The target is an HD domain-containing protein.

Target sequence: MNALAIINKYYSEENELKHILLTHSRSVADKALQIAVKHPELHLDTGFLEEAALLHDIGIFMTDASGIQCFGTHPYICHGYLGSELLMKEGYPRHALVCERHTGAGMSLQSIIEQDLPIPHRDMVPVSMEEQVICFADKFFSKTHLDREKSVEKALKSISRYGEDGVIRFKHWCECFL

Starting binder sequence: SAVDELMELIDRVDDPDLKREGQKKLRRIMMLNGEVDTEEKVARYLEAMAADGSETPEAKIRLFLRLVRQ

Predicted complex (target, then binder):
């Protein structure tokens, strides 16, 4: 599959938003592929890993996040499920699951209900090893600071602001993927 | 940062129910807007609170909660 061709369909202008998306998504893909090389015992599907990482944020243009040039109507938290719906429509359901399961360090159904989040009420926690690796890699790269990779400590501090469930998953992923 | 400033303001609130409500709404803003937009959104709330002229942490946090509902 050609992930860039799909991105170009929805990001047709060469603007700052497209630059942010492509730079961030490439950083996440490269880290995910580094994990695959370091951990051959995980038997990661590297072709899929790269494609899904490049596409994981495709839904951001539909959200209201002016700090990254997104002027849509949905709250930013929606970009995961909106990207999922977009990729389902394109015929890529496996890639779609990466999109909707990557926000936060995953979001359980219980957390979504308890926090009254404006997203579908279903479990949105990574399941496959590829889904987990991409969600993990994503936590090291900010769309507002494109030129750097976070330390584990900074990534963990950022996640801890959103609750303990994500902290537990991220610490487990550190043990598996670092 | 704007988030840190608001957290400190919430921490200075004496009323435990008001403090808890402030913490809950800040967490929701962080969840809704993620790392990409939370600082900007919280900074706008802080600016509105400063423009109102409320002087106590309690008055400021009551205003914050009202603005978030809008």
């Amino acid at each position: 599959m050609n992930a860039l061709a799909i991105i170009n369909k929805y990001y047709s202008e060469e603007n700052e938003l497209k630059h942010i998306l492509l730079t961030h998504s490439r950083s996440v893909a490269d880290k995910a592929l580094q994990i695959a090389v370091k951990h051959p015992e995980l038997h990661l599907d590297t072709g899929f890993l790269e494609e899904a990482a490049l596409l994981h944020d495709i839904g951001i243009f539909m959200t209201d996040a002016s700090g990254i040039q997104c002027f849509g109507t949905h709250p930013y938290i929606c970009h995961g499920y909106l990207g999922s719906e977009l990729l389902m429509k394109e015929g890529y359901p496996r890639h779609a699951l990466v999109c909707e399961r990557h926000t936060g360090a995953g979001m359980s159904l219980q957390s979504i209900i308890e926090q009254d989040l404006p997203i579908p009420h279903r479990d949105m926690v990574p399941v496959s090893m590829e889904e987990q690796v991409i969600c993990f890699a994503d936590k090291f790269f900010s769309k507002t600071h494109l030129d750097r990779e976070k330390s584990v400590e900074k990534a963990l501090k950022s996640i801890s602001r959103y609750g303990e469930d994500g902290v537990i998953r991220f610490k487990h992923w550190c043990e598996c993927f670092l | 940062s704007a988030v840190d400033e608001l957290m400190e303001l919430i921490d200075r609130v004496d009323d435990p129910d008001l403090k808890r409500e402030g913490q809950k709404k800040l967490r929701r803003i962080m969840m809704l807007n993620g790392e990409v937009d939370t600082e900007e959104k919280v900074a706008r709330y802080l600016e509105a609170m400063a423009a109102d002229g409320s002087e106590t942490p309690e008055a400021k946090i009551r205003l914050f909660l009202r603005l978030v509902r809008q």

Every structure here is computed, and every binding outcome is inferred from those models rather than measured.

## Trial 1: M7F

Can you tell me whether binding gets worse or better with M7F?

Result: Most likely neither. Neither methionine nor phenylalanine makes steady contact with the target from this spot in helix 1. Elsewhere, binder M31 gains contact with target I77, while binder E40 loses a hydrogen bond to target S66. The starting design remains the parent, the best design so far.

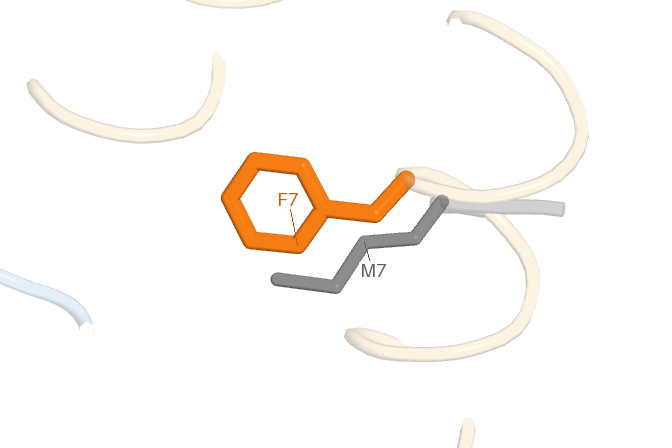
M7F, with no target residue near enough to draw; close-ups show old side chains in gray, new ones in orange and target residues in blue. In every panel, a dashed line is a polar contact in that particular model; the discussion ignores those that don't recur across predictions.

## Trial 2: G34F

How would you characterise the effect of G34F?

Result: Favourable: predicted binding improves. The glycine, in the loop after helix 2, only grazes target Y76 and Y162. Phenylalanine rests against target A65, I68, Y76, K143 and T144, plausibly covering surface that glycine leaves bare. Binder R27 also gains contact with target Y162, though binder E35 loses its salt bridge to target K150. G34F joins the parent.

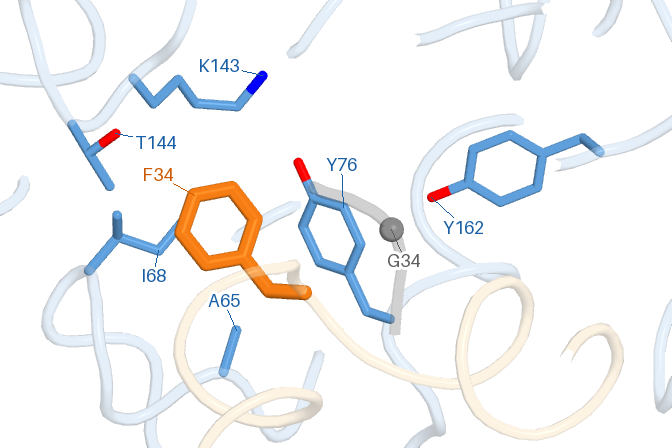
G34F with target A65, I68, Y76, K143, T144 and Y162.

## Trial 3: K24R and V36P

After K24R and V36P, does the binder bind more or less avidly?

Result: Apparently neither; predicted binding looks unchanged. In helix 2, the lysine brushes target E114, and arginine merely brushes Q115 as well. Proline, early in helix 3, settles against target T144, which valine hardly reaches. Neither edit is kept.

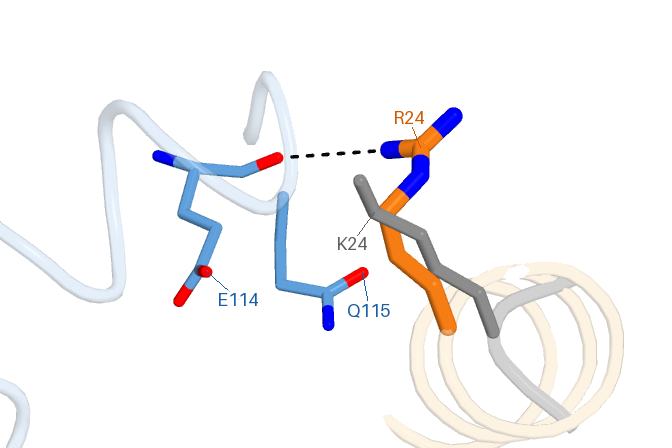
K24R with target E114 and Q115.

## Trial 4: M31E and L32F

Does binding get worse or better with M31E and L32F?

Result: Much worse, most likely. Both sit in helix 2. Methionine nestles against target M107, L117 and Y162, whereas glutamate makes only glancing contacts. Phenylalanine keeps leucine's contact with target P118 and adds P75, but the binder shifts, and its F34 loses target A65 and I68. A negative charge may suit the greasy patch around position 31 poorly, though either edit could be responsible. The parent stands.

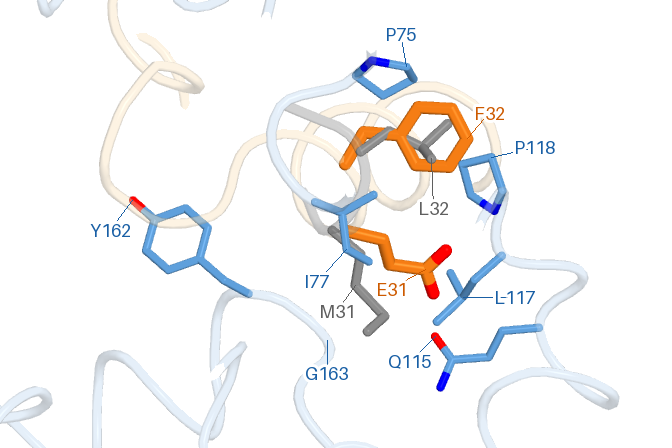
M31E and L32F with target P75, I77, L117, P118 and Y162.

## Trial 5: M31H and V36P

What is the effect of M31H with V36P?

Result: Favourable: binding is predicted to improve. Histidine gives up target M107 but keeps L117 and Y162, leans on I77, and hydrogen-bonds to Q115 and, backbone to backbone, to I77. Its ring can both pack and form polar bonds, which may suit this mixed surface. Proline again meets target T144, and binder R27 gains a hydrogen bond to the backbone of target R161. Both edits are kept, with the credit undivided.

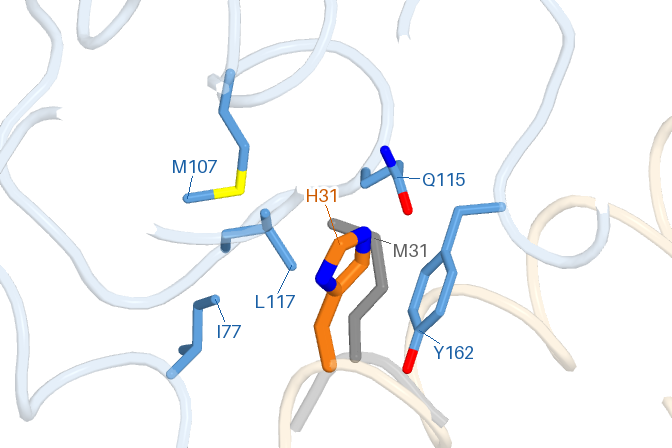
M31H with target I77, M107, Q115, L117 and Y162.

## Trial 6: M7F and F34S

After M7F and F34S, is binding more or less avid?

Result: More avid, the models suggest. Position 7 now lies against target R161, before and after the edit. Serine retains target I68 and Y76 but gives up A65 and T144. Meanwhile, binder P36 gains target G67 and I68, and binder D4 forms a salt bridge with target K157. The smaller loop residue may let its neighbours settle closer, but neither edit is isolated on this parent. Both carry forward.

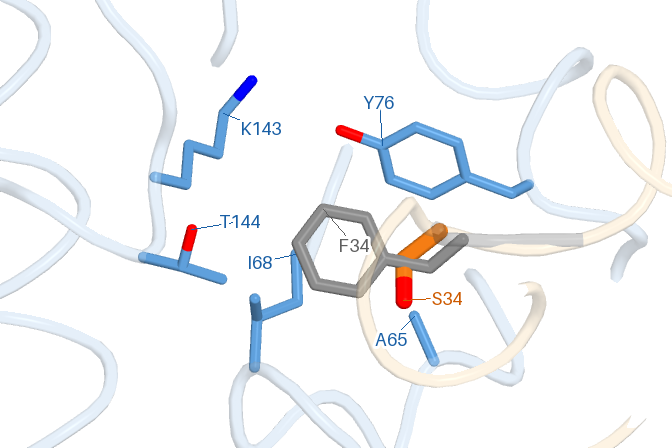
F34S with target A65, I68, Y76, K143 and T144.

## Trial 7: K19R and R27H

Can you tell whether K19R with R27H makes binding worse or better?

Result: Worse, most likely. Both are in helix 2, where position 19 has no lasting target contact with either side chain. Histidine at 27, like arginine, hydrogen-bonds to the backbone of target R161 and rests on Y162, so the contacts do not explain the decline. The parent stays.

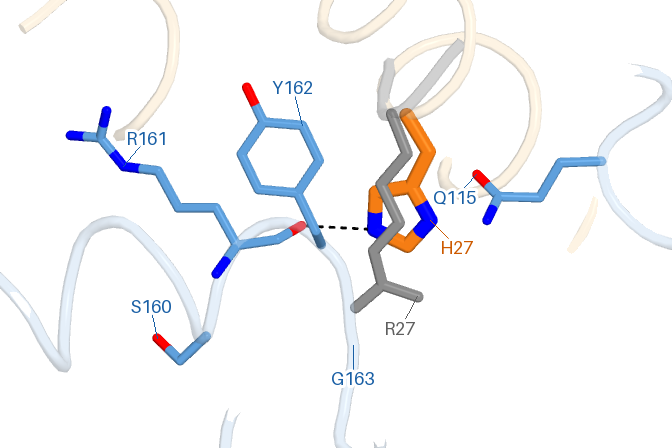
R27H with target Q115, S160, R161, Y162 and G163.

## Trial 8: K24R and R27H

How would you characterise K24R combined with R27H?

Result: Strongly unfavourable: predicted binding suffers badly. Arginine at 24 only skims target E114, Q115 and D116, and histidine again preserves the contacts with target R161 and Y162. Suspicion falls on R27H, shared with the previous trial. Both edits are dropped.

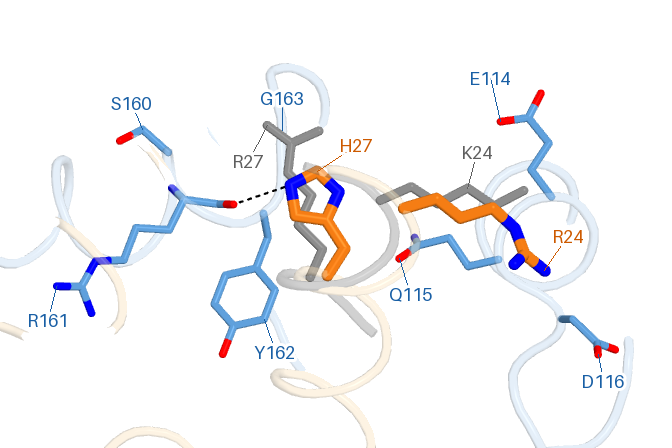
K24R and R27H with target E114, Q115, D116, R161 and Y162.

## Trial 9: K24R

After K24R alone, does the binder hold on more or less avidly?

Result: Apparently neither; modelled binding looks unchanged. Arginine turns lysine's faint touch on target E114 into a hydrogen bond to its backbone. An extra bond at the rim, where water competes, may be worth little. The parent keeps K24.

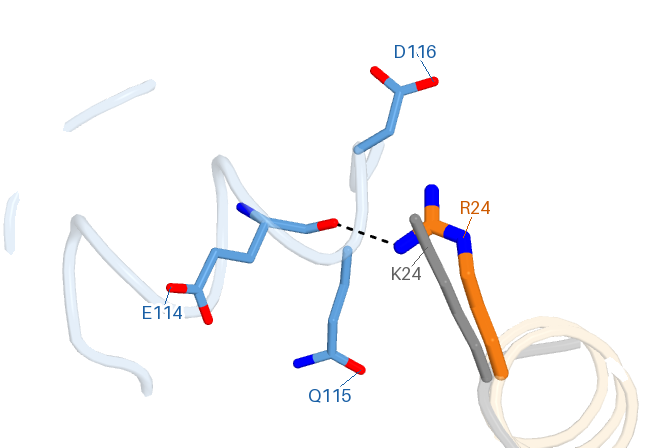
K24R with target E114, Q115 and D116.

## Trial 10: E8D

Does binding get worse or better with E8D?

Result: Most likely neither. The glutamate in helix 1 has no steady target partner. Aspartate keeps the charge and only grazes target R161, forming no salt bridge. The edit is set aside.

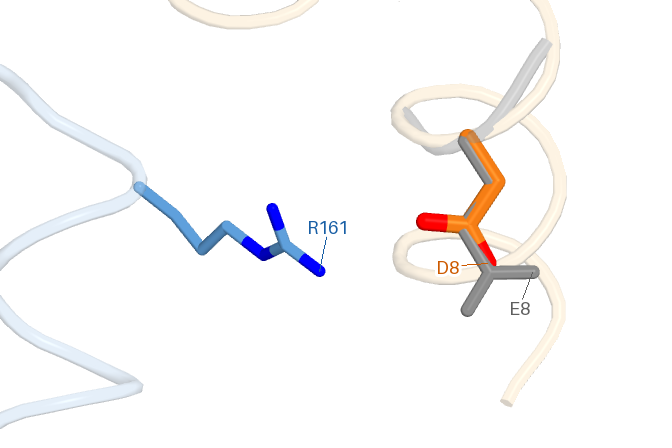
E8D with target R161.

## Trial 11: R27H and K60V

What effect do R27H and K60V have together?

Result: Very unfavourable: computed binding falls sharply. Position 60, in helix 4, engages the target with neither lysine nor valine. Histidine at 27 still meets target R161 and Y162, leaving the loss unexplained by contacts. The parent is unchanged.

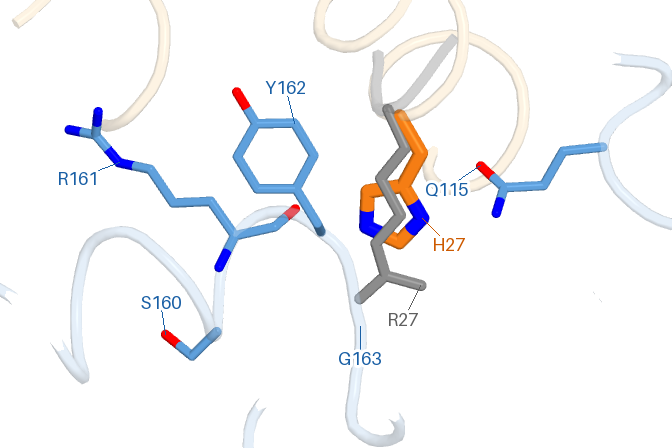
R27H with target S160, R161, Y162 and G163.

## Trial 12: V13A and K24R

After V13A and K24R, is binding more or less avid?

Result: Apparently neither; the prediction holds level. Loop position 13 makes no regular target contact before or after trimming. Arginine at 24 lightly touches target E114, Q115 and D116, much as lysine touches E114. Neither edit is kept.

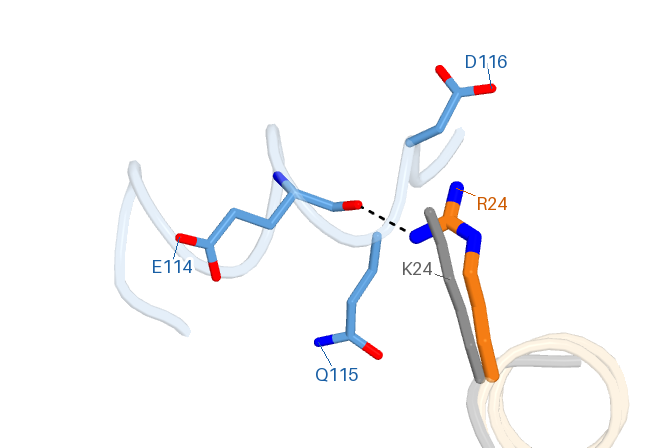
K24R with target E114, Q115 and D116.

## Trial 13: K24R and R44E

Can you tell me whether K24R with R44E helps or hurts binding?

Result: Most likely neither. R44E reverses a charge in helix 3, but neither side chain has a steady target partner, which probably explains the tolerance. Arginine at 24 again just skims target E114 through D116. The parent stands.

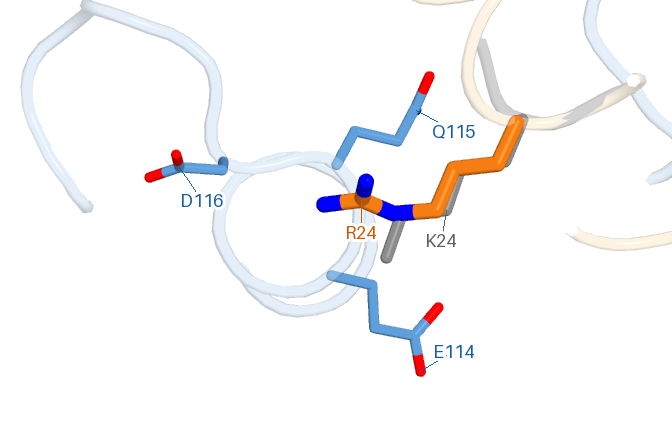
K24R with target E114, Q115 and D116.

## Trial 14: L9I and R27H

How would you characterise L9I together with R27H?

Result: Strongly unfavourable: binding is predicted to suffer greatly. Position 9, in helix 1, stays clear of the interface with either residue. Histidine at 27 keeps arginine's partners, while binder P36 loses target I68. Both edits are discarded.

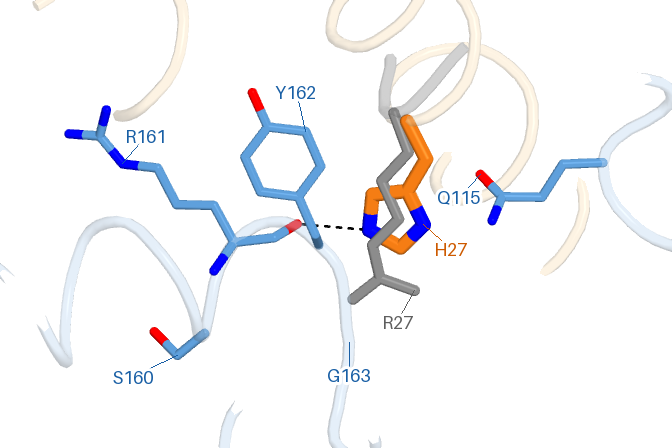
R27H with target S160, R161, Y162 and G163.

## Trial 15: R27H

After R27H alone, does the binder bind more or less avidly?

Result: Far less avidly, the models suggest. This edit is therefore enough to account for the losses in the pairs containing it. Its contacts with target R161 and Y162 persist and offer no explanation. Arginine's longer reach or positive charge may supply something that the short, mostly neutral histidine cannot. R27 stays.

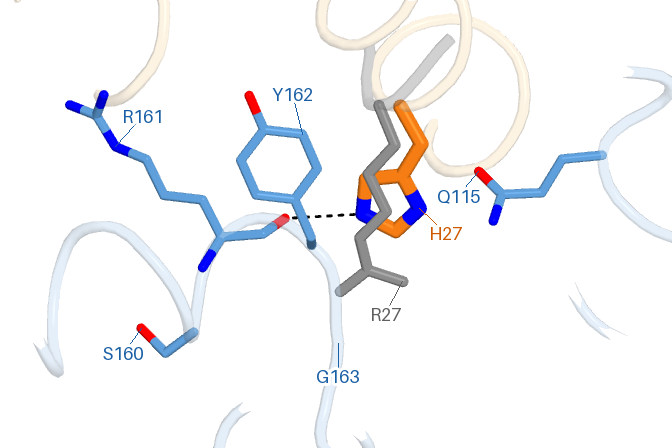
R27H with target Q115, S160, R161, Y162 and G163.

## Trial 16: I61T

Does binding get worse or better with I61T?

Result: Most likely neither. Threonine makes this helix 4 position smaller and more polar, but, like isoleucine, it has no steady contact with the target. The parent keeps I61.

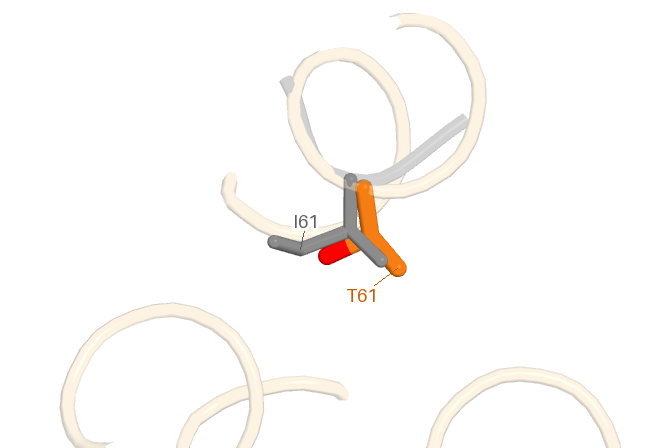
I61T, with no target residue near enough to draw.

## Trial 17: F7L and R28Y

What is the effect of F7L with R28Y?

Result: Neutral: predicted binding is essentially unaltered. Leucine lies against target R161 as phenylalanine does. In helix 2, tyrosine trades arginine's hydrogen bonds to the backbone of target Q115 and D116 for packing against L117, perhaps an even exchange. Neither edit is adopted.

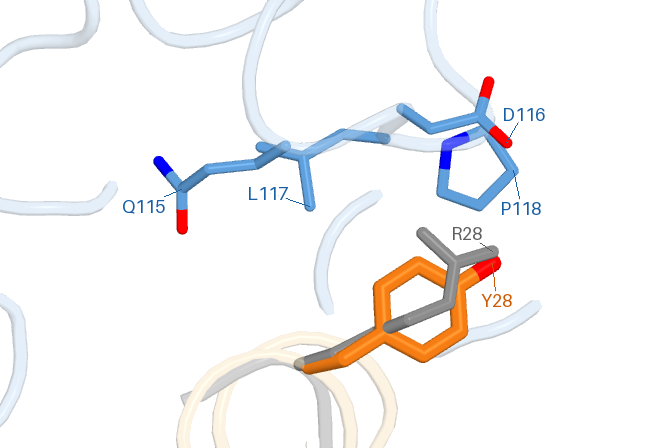
R28Y with target Q115, D116, L117 and P118.

## Trial 18: L32I and D37N

After L32I and D37N, is binding more or less avid?

Result: Much less avid, by prediction. Isoleucine keeps target P118 and the backbone bond to Y76, and adds one to I77, but loses P75. Asparagine, in helix 3, removes a negative charge and loses the hydrogen bond to the backbone of target S66, while keeping aspartate's other contacts. Binder S34 and P36 both lose target I68, and binder D4 loses its salt bridge to target K157. Altered shape at 32 or charge at 37 could be the cause. The parent stands.

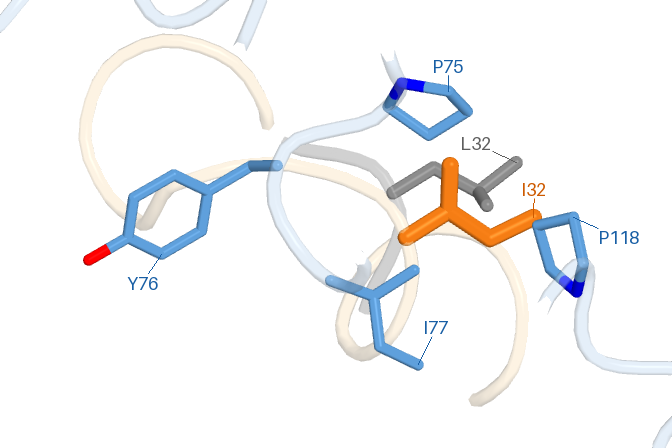
L32I with target P75, Y76, I77 and P118.

## What this target wants

The best design comes from trial 6 and carries M7F, M31H, G34S and V36P relative to the start. Its predicted binding is far better than the starting design's, and its modelled interface is confident.

Final binder sequence: SAVDELFELIDRVDDPDLKREGQKKLRRIMHLNSEPDTEEKVARYLEAMAADGSETPEAKIRLFLRLVRQ

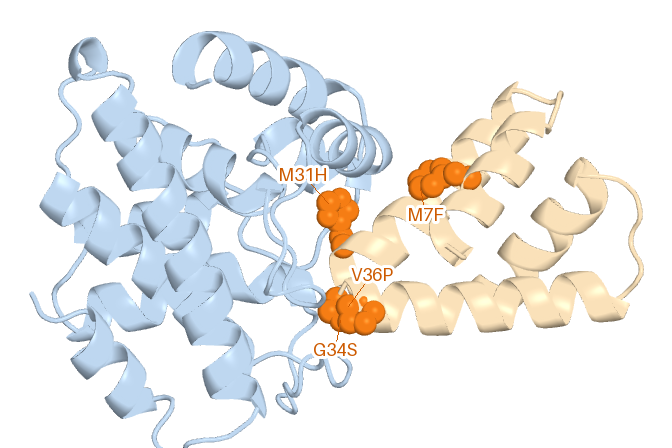
The final complex, with the target pale blue, the binder pale orange and side chains that differ from the start as orange spheres.

The predictions favor an interface centred on helix 2. The clearest preference is arginine over histidine at binder position 27, beside target R161 and Y162, which binder M30 also covers. At 31 they favor a side chain that packs against target L117 and Y162, with histidine adding a hydrogen bond to Q115. Leucine at 32 fits target P75 and P118.

Just beyond, the favored combination is a small serine at 34, against target I68 and Y76, proline at 36, against G67, I68 and T144, and aspartate at 37, hydrogen-bonding to S66 and G67. In helix 1, acidic D4 pairs with target K157 and R161, and a hydrophobic residue at 7 rests on R161. Positions 24 and 28 appear more forgiving.

The predictions argue against R27H, and against the pairs M31E with L32F and L32I with D37N, whose members are never tested separately. Edits away from the interface show no predicted benefit.